Target, a DUF7674 family protein from Burkholderiales: MMENWNGFITNLTQVELLKLARDDAISDWGEDIKITVLFASIGRKIAEEFDEYLPDELVYIFNIIESAMSASDIGLKTLVATGLLEALYSKAASDAILWKRIENQLGEASRKYLIEWGGWSE

Starting nanobody binder, numbered sequentially along the chain: QVQLVESGGALVQPGGSLRLSCAASGFTFNTYYNRWYRQAPGKEREWVAGMSYGGNFISYEDSVKGRFTISRDDARNTVYLQMNSLKPEDTAVYYCNVYIGKSYWGQGTQVTVSS

Predicted complex (target, then binder):
Amino acid sequence: MMENWNGFITNLTQVELLKLARDDAISDWGEDIKITVLFASIGRKIAEEFDEYLPDELVYIFNIIESAMSASDIGLKTLVATGLLEALYSKAASDAILWKRIENQLGEASRKYLIEWGGWSE
Amino acid sequence: QVQLVESGGALVQPGGSLRLSCAASGFTFNTYYNRWYRQAPGKEREWVAGMSYGGNFISYEDSVKGRFTISRDDARNTVYLQMNSLKPEDTAVYYCNVYIGKSYWGQGTQVTVSS
């Protein structure tokens, strides 16, 4: 359902840095921003500002992401996977220490998606 | 212009208590994080406690949980760190920090825990 992506964003933006990320993306791209671009903008900001979130905020953020990746709503799952998670990885991947710390926050469904998307083997 | 001024650092015995204050100015109320850091001699600066805008999220470094409490008085535009059950390992310069797209720091206040 299309409303589920909006609910996902509403829940994430209880975290103030992500509220700013949403507002910045809308300011940069306009109010008709493509939803995938909005999700990608949020994923990039999580990586860019990873060290600035409070520990409890990171738990909250990644629990919401994992819930969406584990849910039956395929539309929301696709937006989180191809928009948010791919952008998160793409922004962080060149810094192995940062990526390891982000990877440690990922839930099982999120991690499985990125492994399959990136073609990684253990 | 953002200005942060810490106060309240002192010499105390182990088991004692202190309350640090950080007076902040130069902000709008939109969004910002209030954080405390500390730096012991010869060590890197480490995060101690943080509070999000509005107080929805409050976090502590593991070694201070249950002993330290961060709080904010919006009318005085002041953030506090209540430090109880102080240990020699808590000896450090304590810094107030505000994050609003980048970090702003105070000058620091010295806390020394020694018998």

All structures and binding changes described here were computed by a model that assesses predicted interfaces, and none was measured.

## Candidate 1

Introducing I58V+S59T was predicted to lower binding sharply relative to the parent (the best design so far, here the starting one). In CDR2, binder S59 had rested against target P55 and hydrogen-bonded to the backbone of target D56, which I58 only grazed. The candidate could not be placed reliably on the target. Threonine keeps the hydroxyl but adds a methyl group that may have crowded this contact, although the shortening of residue 58 could also have contributed.

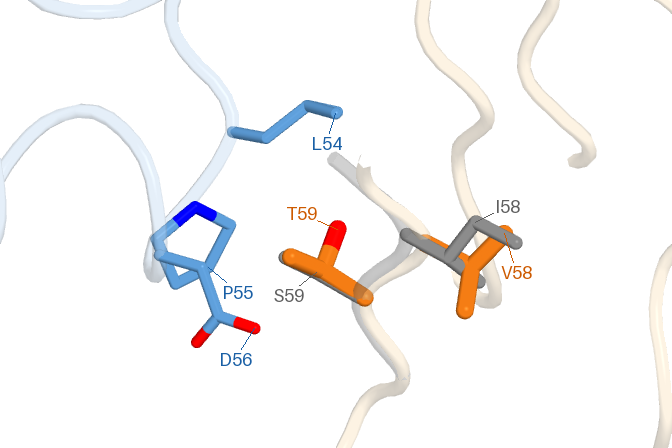
I58V+S59T on the parent's pose near target L54, P55 and D56, with old side chains gray, new ones orange and target residues blue. Dashes in these pictures mark polar contacts in a single prediction; a bond that most other predictions lack is treated as absent in the text.

## Candidate 2

The G50W+Y53D variant's affinity was estimated to be far below the parent's. In CDR2, binder G50 had made slight contact with target L54, and binder Y53 had lain against target E16. No dependable binding arrangement emerged. Tryptophan may not have fitted the space left by glycine, and aspartate may have been repelled by E16.

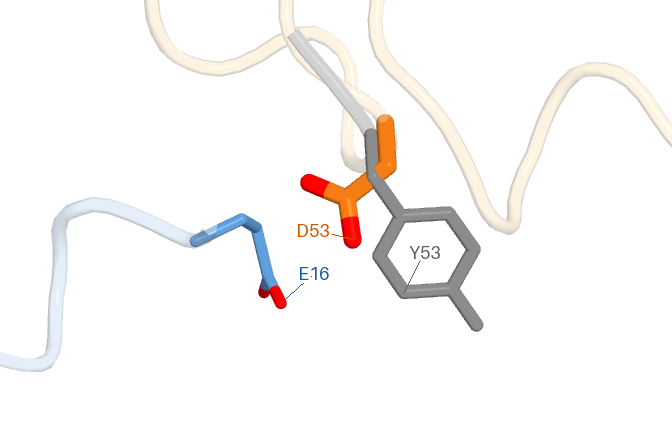
Y53D on the parent's pose, beside target E16.

## Candidate 3

In the model, S59R+Y99A appeared to impair binding severely. Binder Y99, in CDR3, had lain against target L17, E49 and E52 and hydrogen-bonded to E49. Alanine removed both the ring and the hydroxyl, while arginine put a long chain where S59 had met target P55 and D56. Either change could explain why the modelled complex became uncertain.

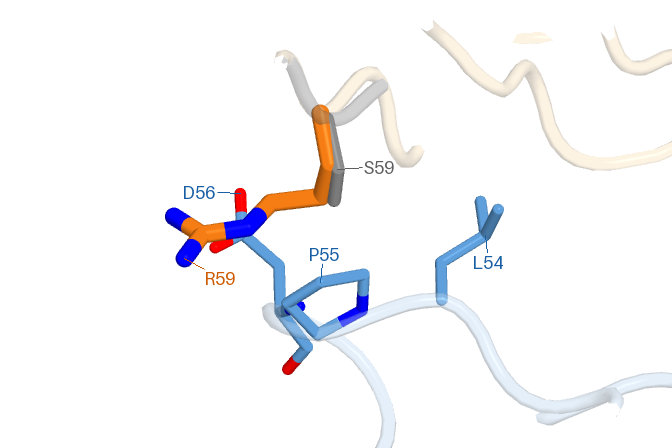
S59R on the parent's pose, near target L54, P55 and D56.

## Candidate 4

The G50N+S59D variant was predicted to bind much worse, and its position on the target was unresolved. Aspartate introduced a negative charge where binder S59 had hydrogen-bonded to the backbone of target D56, itself acidic. Asparagine added a polar group near the hydrophobic target L54. Both were plausible mismatches.

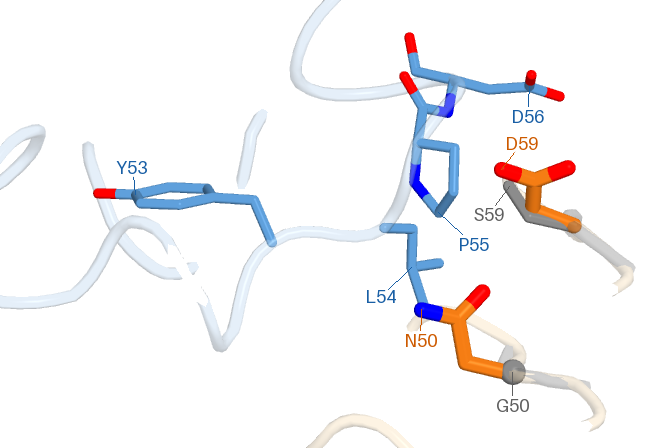
G50N+S59D on the parent's pose, near target Y53, L54, P55 and D56.

## Candidate 5

Y33H+S103H was computed to be strongly unfavorable for binding. Binder Y33, in CDR1, had contacted target L17, L54 and E57 and hydrogen-bonded to E57, whereas S103, in CDR3, only brushed target E52. The candidate had no well-defined placement. The shorter, more polar histidine may have been unable to cover the leucines and reach E57, but the effect of S103H could not be separated from this.

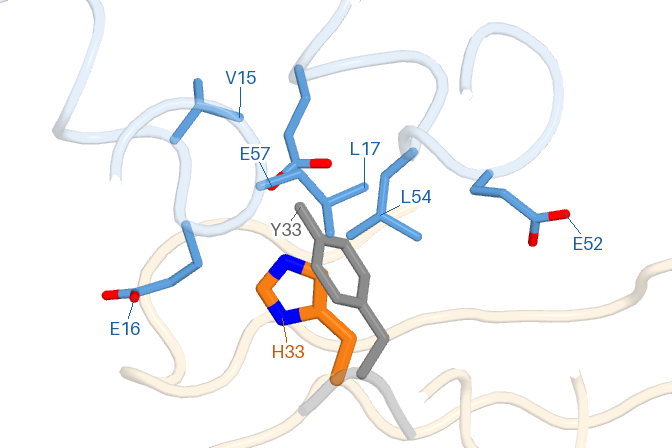
Y33H on the parent's pose, with target residues including L17, L54 and E57.

## Candidate 6

Introducing G54N was predicted to raise binding, and this candidate became the parent. Binder G54, in CDR2, had made no consistent contact. Asparagine hydrogen-bonded to the backbone of target Q14, lay against target E16, and hydrogen-bonded to E16 through both its side chain and its backbone. Binder N56 also gained hydrogen bonds to Q14, and binder F57 came into contact with it, while binder Y53 largely lost its contact with E16. A neutral amide can donate hydrogen bonds without adding negative charge, which probably suited this polar edge of the site.

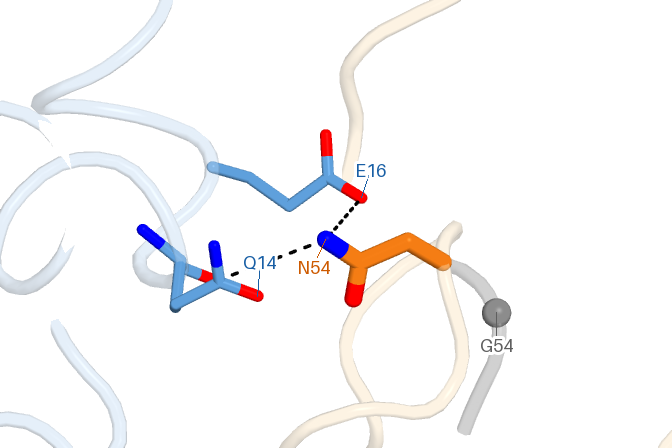
G54N with target Q14 and E16.

## Candidate 7

The affinity of Y32K+N56S+Y99V was estimated to be much lower than that of the new parent, and the model settled on no reliable complex. Valine could not reproduce the hydrogen bond from binder Y99 to target E49 and offered less surface to target L17 and E52. Serine may have been too short to keep the bonds from binder N56 to target Q14. Lysine at CDR1 position 32, near target E16, evidently brought no benefit large enough to compensate.

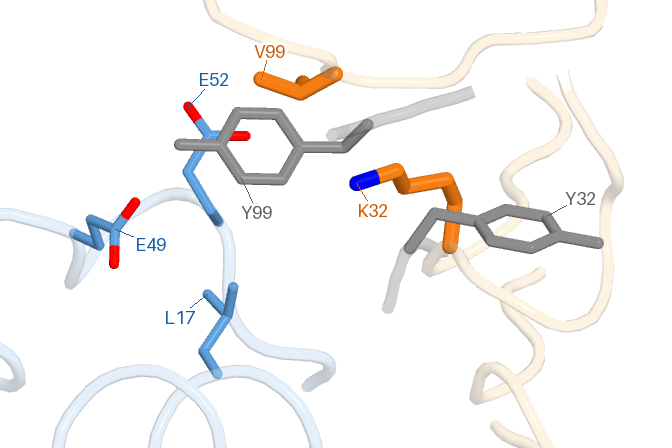
Y32K+Y99V on the parent's pose, near target L17, E49 and E52.

## Candidate 8

S103N appeared in the model to impair binding greatly, leaving the binder without a credible position on the target. Binder S103 had made only marginal contact with target E52, so the contacts did not explain the size of the loss. An effect on the shape of CDR3 was possible.

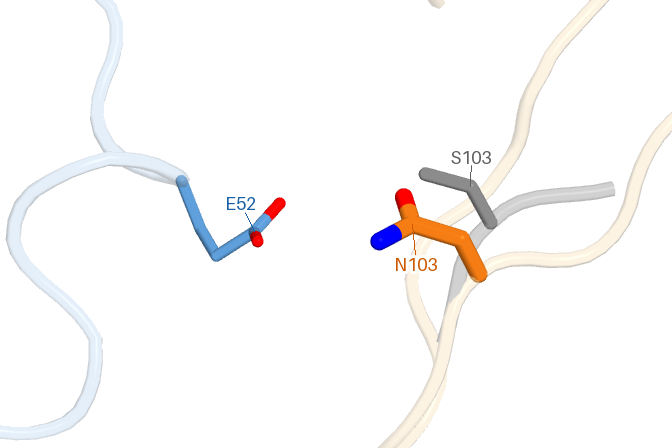
S103N beside target E52.

## Candidate 9

The T31Y+G50Y+S59T variant was expected to bind far worse, and no trustworthy arrangement was found. Binder T31, in CDR1, had only skimmed target E16 and L20, and G50 had skimmed target L54, so two large rings entered positions that had held small residues. Threonine again replaced S59, which in this parent touched target D56 and bonded to its backbone. Crowding was a reasonable inference, but it could not be assigned to one position.

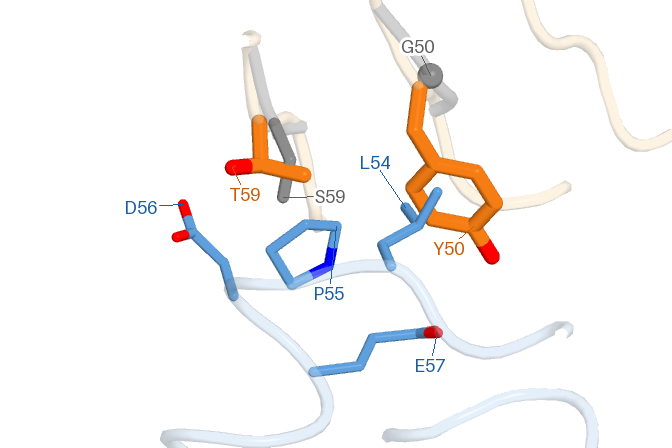
G50Y+S59T on the parent's pose, near target L54, P55, D56 and E57.

## Candidate 10

I58Y+S103N was predicted to be highly unfavorable for binding, and the complex was poorly defined. Binder I58 and S103 had been peripheral, lightly touching target D56 and E52, respectively. S103N alone had already produced a large loss, so this pair revealed little about tyrosine at position 58.

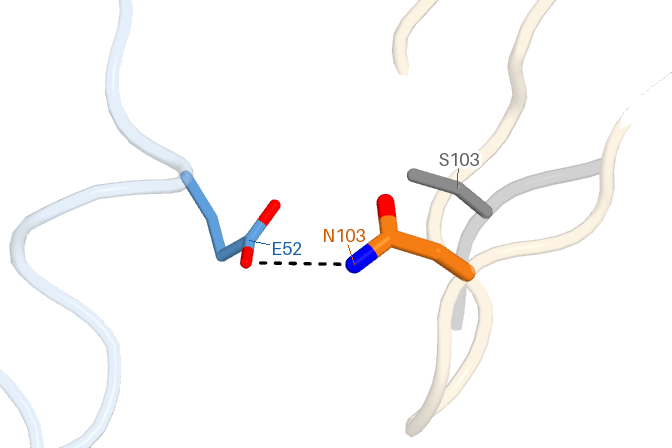
S103N next to target E52.

## Candidate 11

Introducing Y32G+R35A+Y53E was predicted to lower binding steeply. Binder R35, in CDR1, had formed a salt bridge with target E52 and a hydrogen bond to its backbone, and an alanine side chain can make neither. Binder Y32 and Y53 had both grazed target E16, so the other replacements removed two rings and added a like charge beside it. The lost positive charge and added negative charge may both have suited this acidic surface poorly, and the candidate's placement was uncertain.

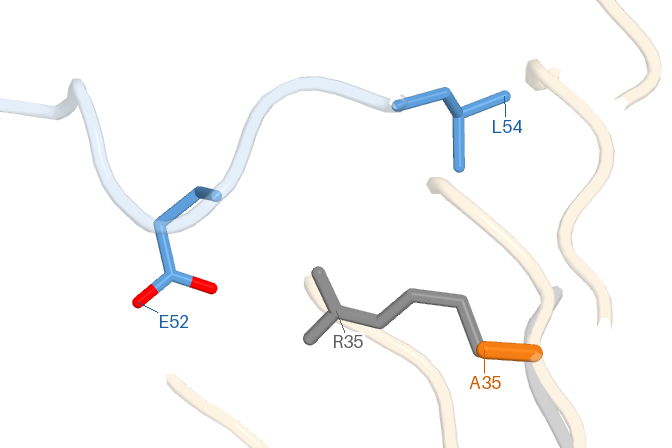
R35A on the parent's pose, near target E52 and L54.

## Candidate 12

The M51Y+F57I+S59M variant's affinity was estimated to fall well short of the parent's, with no convincing complex. Binder F57 had spanned target Q14, V15, D56, E57 and Y60, a broad surface that branched isoleucine would probably cover less well than a flat ring. Methionine also removed the hydroxyl of binder S59, next to target D56. Binder M51 had hardly reached target L54, and the effect of enlarging it was unknown.

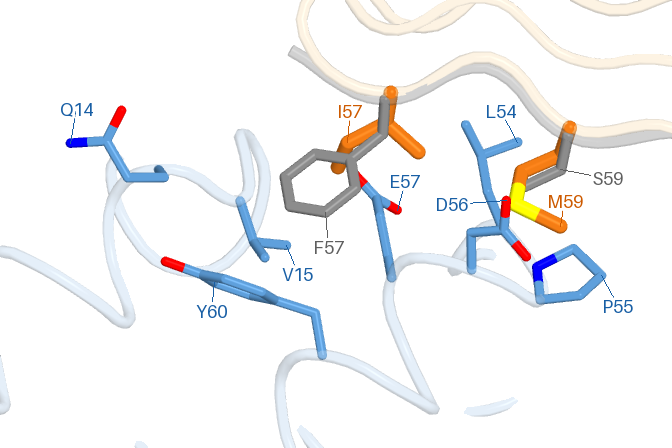
F57I+S59M on the parent's pose, with target residues including V15, P55, D56, E57 and Y60.

## Candidate 13

In the model, G50L+F57L appeared to weaken binding drastically, and the binder could not be positioned with any certainty. Leucine kept binder position 57 hydrophobic but removed the ring that had lain against target V15, Y60 and their neighbors. Position 50, near target L54, again gained a side chain. The result was consistent with a need for the ring, for glycine, or for both.

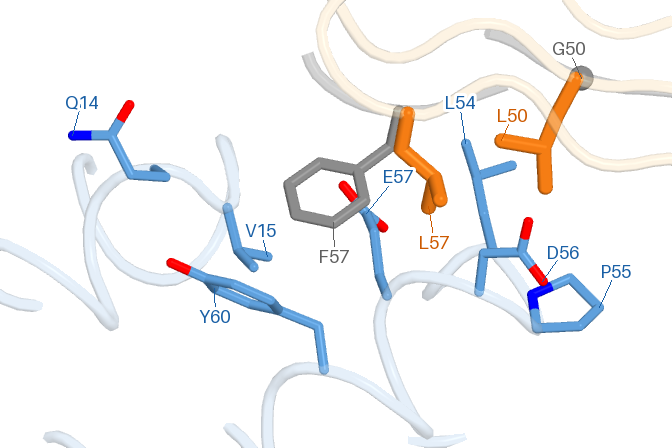
G50L+F57L on the parent's pose, with target residues including V15, L54, E57 and Y60.

## Candidate 14

The N54G+N56D+Y99F variant was predicted to bind much more weakly, and it was modelled at a different site. Binder G54 made a backbone hydrogen bond to target K34, binder D56 formed a salt bridge with K34, and binder F99 rested against target T78, A81, T82 and Y113. The replacements had removed the amides that bonded to target Q14 and E16 and the hydroxyl that bonded to target E49. Those losses may together have destabilized the original arrangement, and the new contacts did not make up for them.

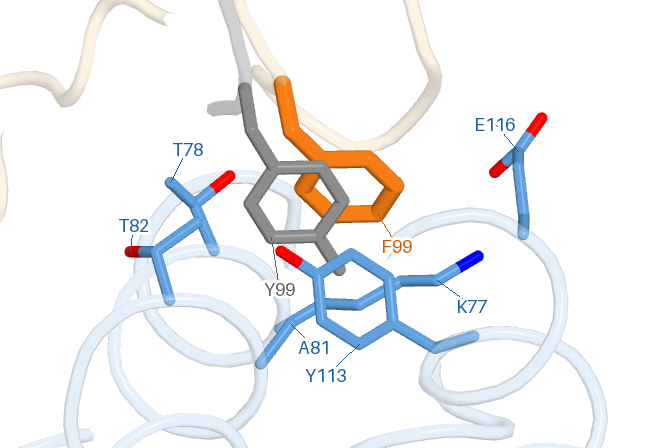
Y99F, with the parent laid onto the new pose, among target residues including T78, A81, T82 and Y113.

## Candidate 15

I58Y alone was computed to be very unfavorable for binding and gave no reliable placement. Binder I58 had scarcely contacted target D56, so lost contacts did not account for the result. The larger side chain may have disturbed the neighboring binder residues F57 and S59, which did engage the target.

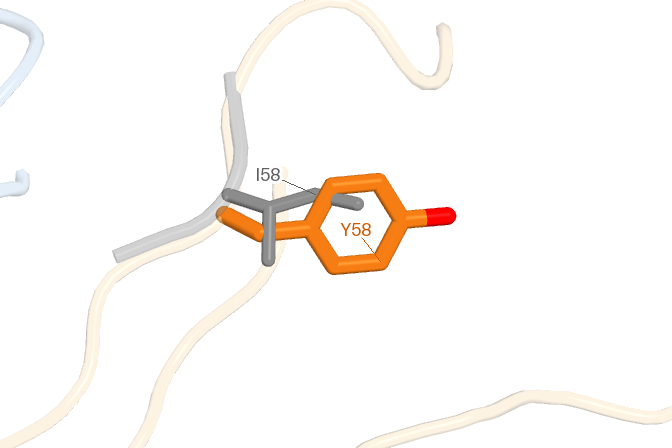
I58Y, with no target residue close enough to be drawn.

## Candidate 16

Introducing T31I+Y53N was predicted to raise binding, and both replacements were carried into the new parent. Binder I31 and N53 each only grazed target E16, as their predecessors had, and the faint contact of position 31 with target L20 disappeared. The one gain was indirect: binder Y99 again lay against target E49, in addition to hydrogen-bonding to it. A small shift in how the binder sat was possible, but the contacts did not clearly explain the improvement or credit either replacement.

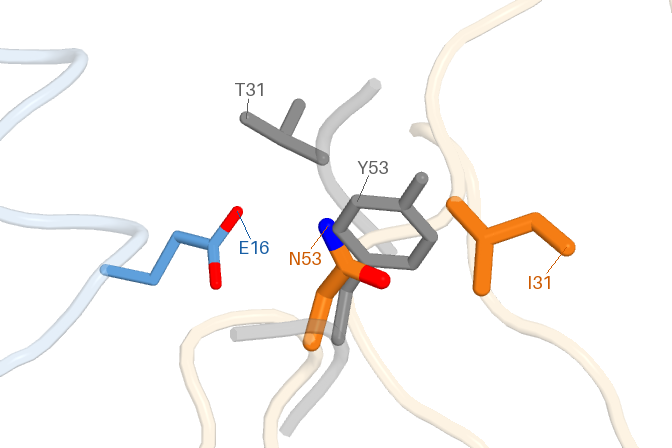
T31I+Y53N, with the parent laid onto the new pose, near target E16.

## Candidate 17

The affinity of Y32F+N54G+N56K was estimated to be higher than the parent's, and this candidate took its place. In the parent, binder Y32 had lain against target L17 and L20. Phenylalanine kept these contacts and added target E16, and its less polar ring plausibly suited the leucines. Binder K56 contacted and hydrogen-bonded to target Q14, in place of the bond from N56 to that residue's backbone, and its positive charge may have complemented the acidic site.

Restoring binder G54 gave up the bonds of N54 to Q14 and E16, so these were dispensable in this combination. Binder S59 regained contact with target P55 and lost one hydrogen bond to target D56 while keeping the bond to its backbone. Contacts of binder R35 with target L54 and of binder F57 with Q14 were also lost. No single replacement could be credited with the net gain.

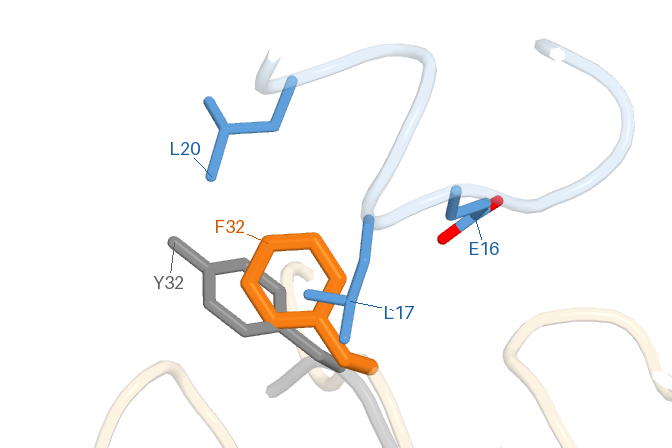
Y32F with target E16, L17 and L20.

## Candidate 18

S59R appeared in the model to impair binding severely, and no dependable complex remained. Binder S59 had fitted against target P55 while hydrogen-bonding to the backbone of target D56. Arginine was probably too long for this close approach, despite the acidic residues nearby. This was the only isolated replacement at position 59, and it agreed with the losses in combinations containing threonine, aspartate or methionine there.

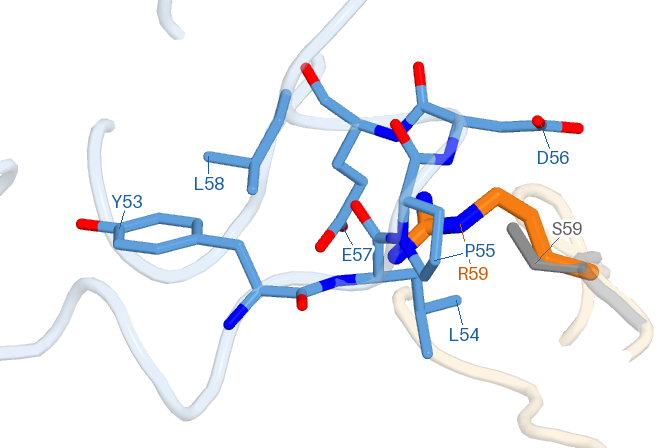
S59R on the parent's pose, with target residues including L54, P55, D56 and E57.

## What the predictions favored

Candidate 17 was the best design overall. It differed from the start by T31I+Y32F+Y53N+N56K, had a confidently modelled interface, and was predicted to bind far better.

Final sequence: QVQLVESGGALVQPGGSLRLSCAASGFTFNIFYNRWYRQAPGKEREWVAGMSNGGKFISYEDSVKGRFTISRDDARNTVYLQMNSLKPEDTAVYYCNVYIGKSYWGQGTQVTVSS

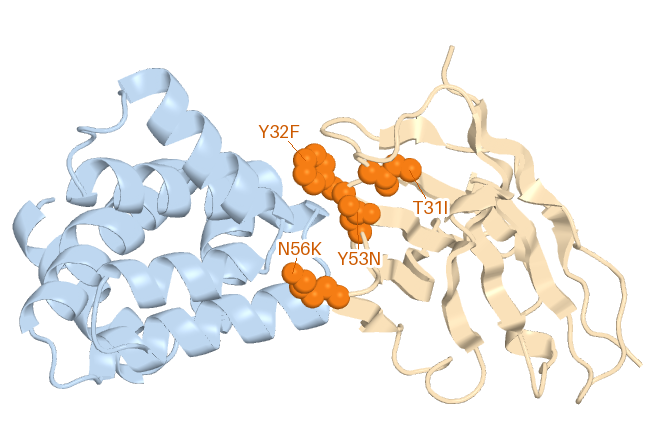
The final complex, with the target pale blue, the binder pale orange and side chains that differ from the start as orange spheres.

The predictions favored aromatic side chains over the target's hydrophobic residues, with hydrogen-bond donors for the surrounding acids. Binder Y33 and Y99 did both jobs, contacting target L17 and bonding to target E57 and E49, respectively. Binder F32 covered target L17 and L20, F57 covered target V15 and Y60, and framework W47 met target P55. Binder R35 supplied a positive charge to target E52, the small S59 bonded to the backbone of target D56, and a donor at position 56, lysine in the best design, engaged target Q14.

The predictions disfavored arginine at binder position 59, tyrosine at 58 and asparagine at 103, each tested alone, although the last two positions had little contact with the target. Less certain evidence, drawn only from combinations, argued against any side chain at position 50, acidic residues at 53, 56 or 59, and replacing Y33, R35, F57 or Y99. The changes that were retained lay in CDR1 and CDR2 on the side facing target Q14 to L20, and left those central binder residues in place.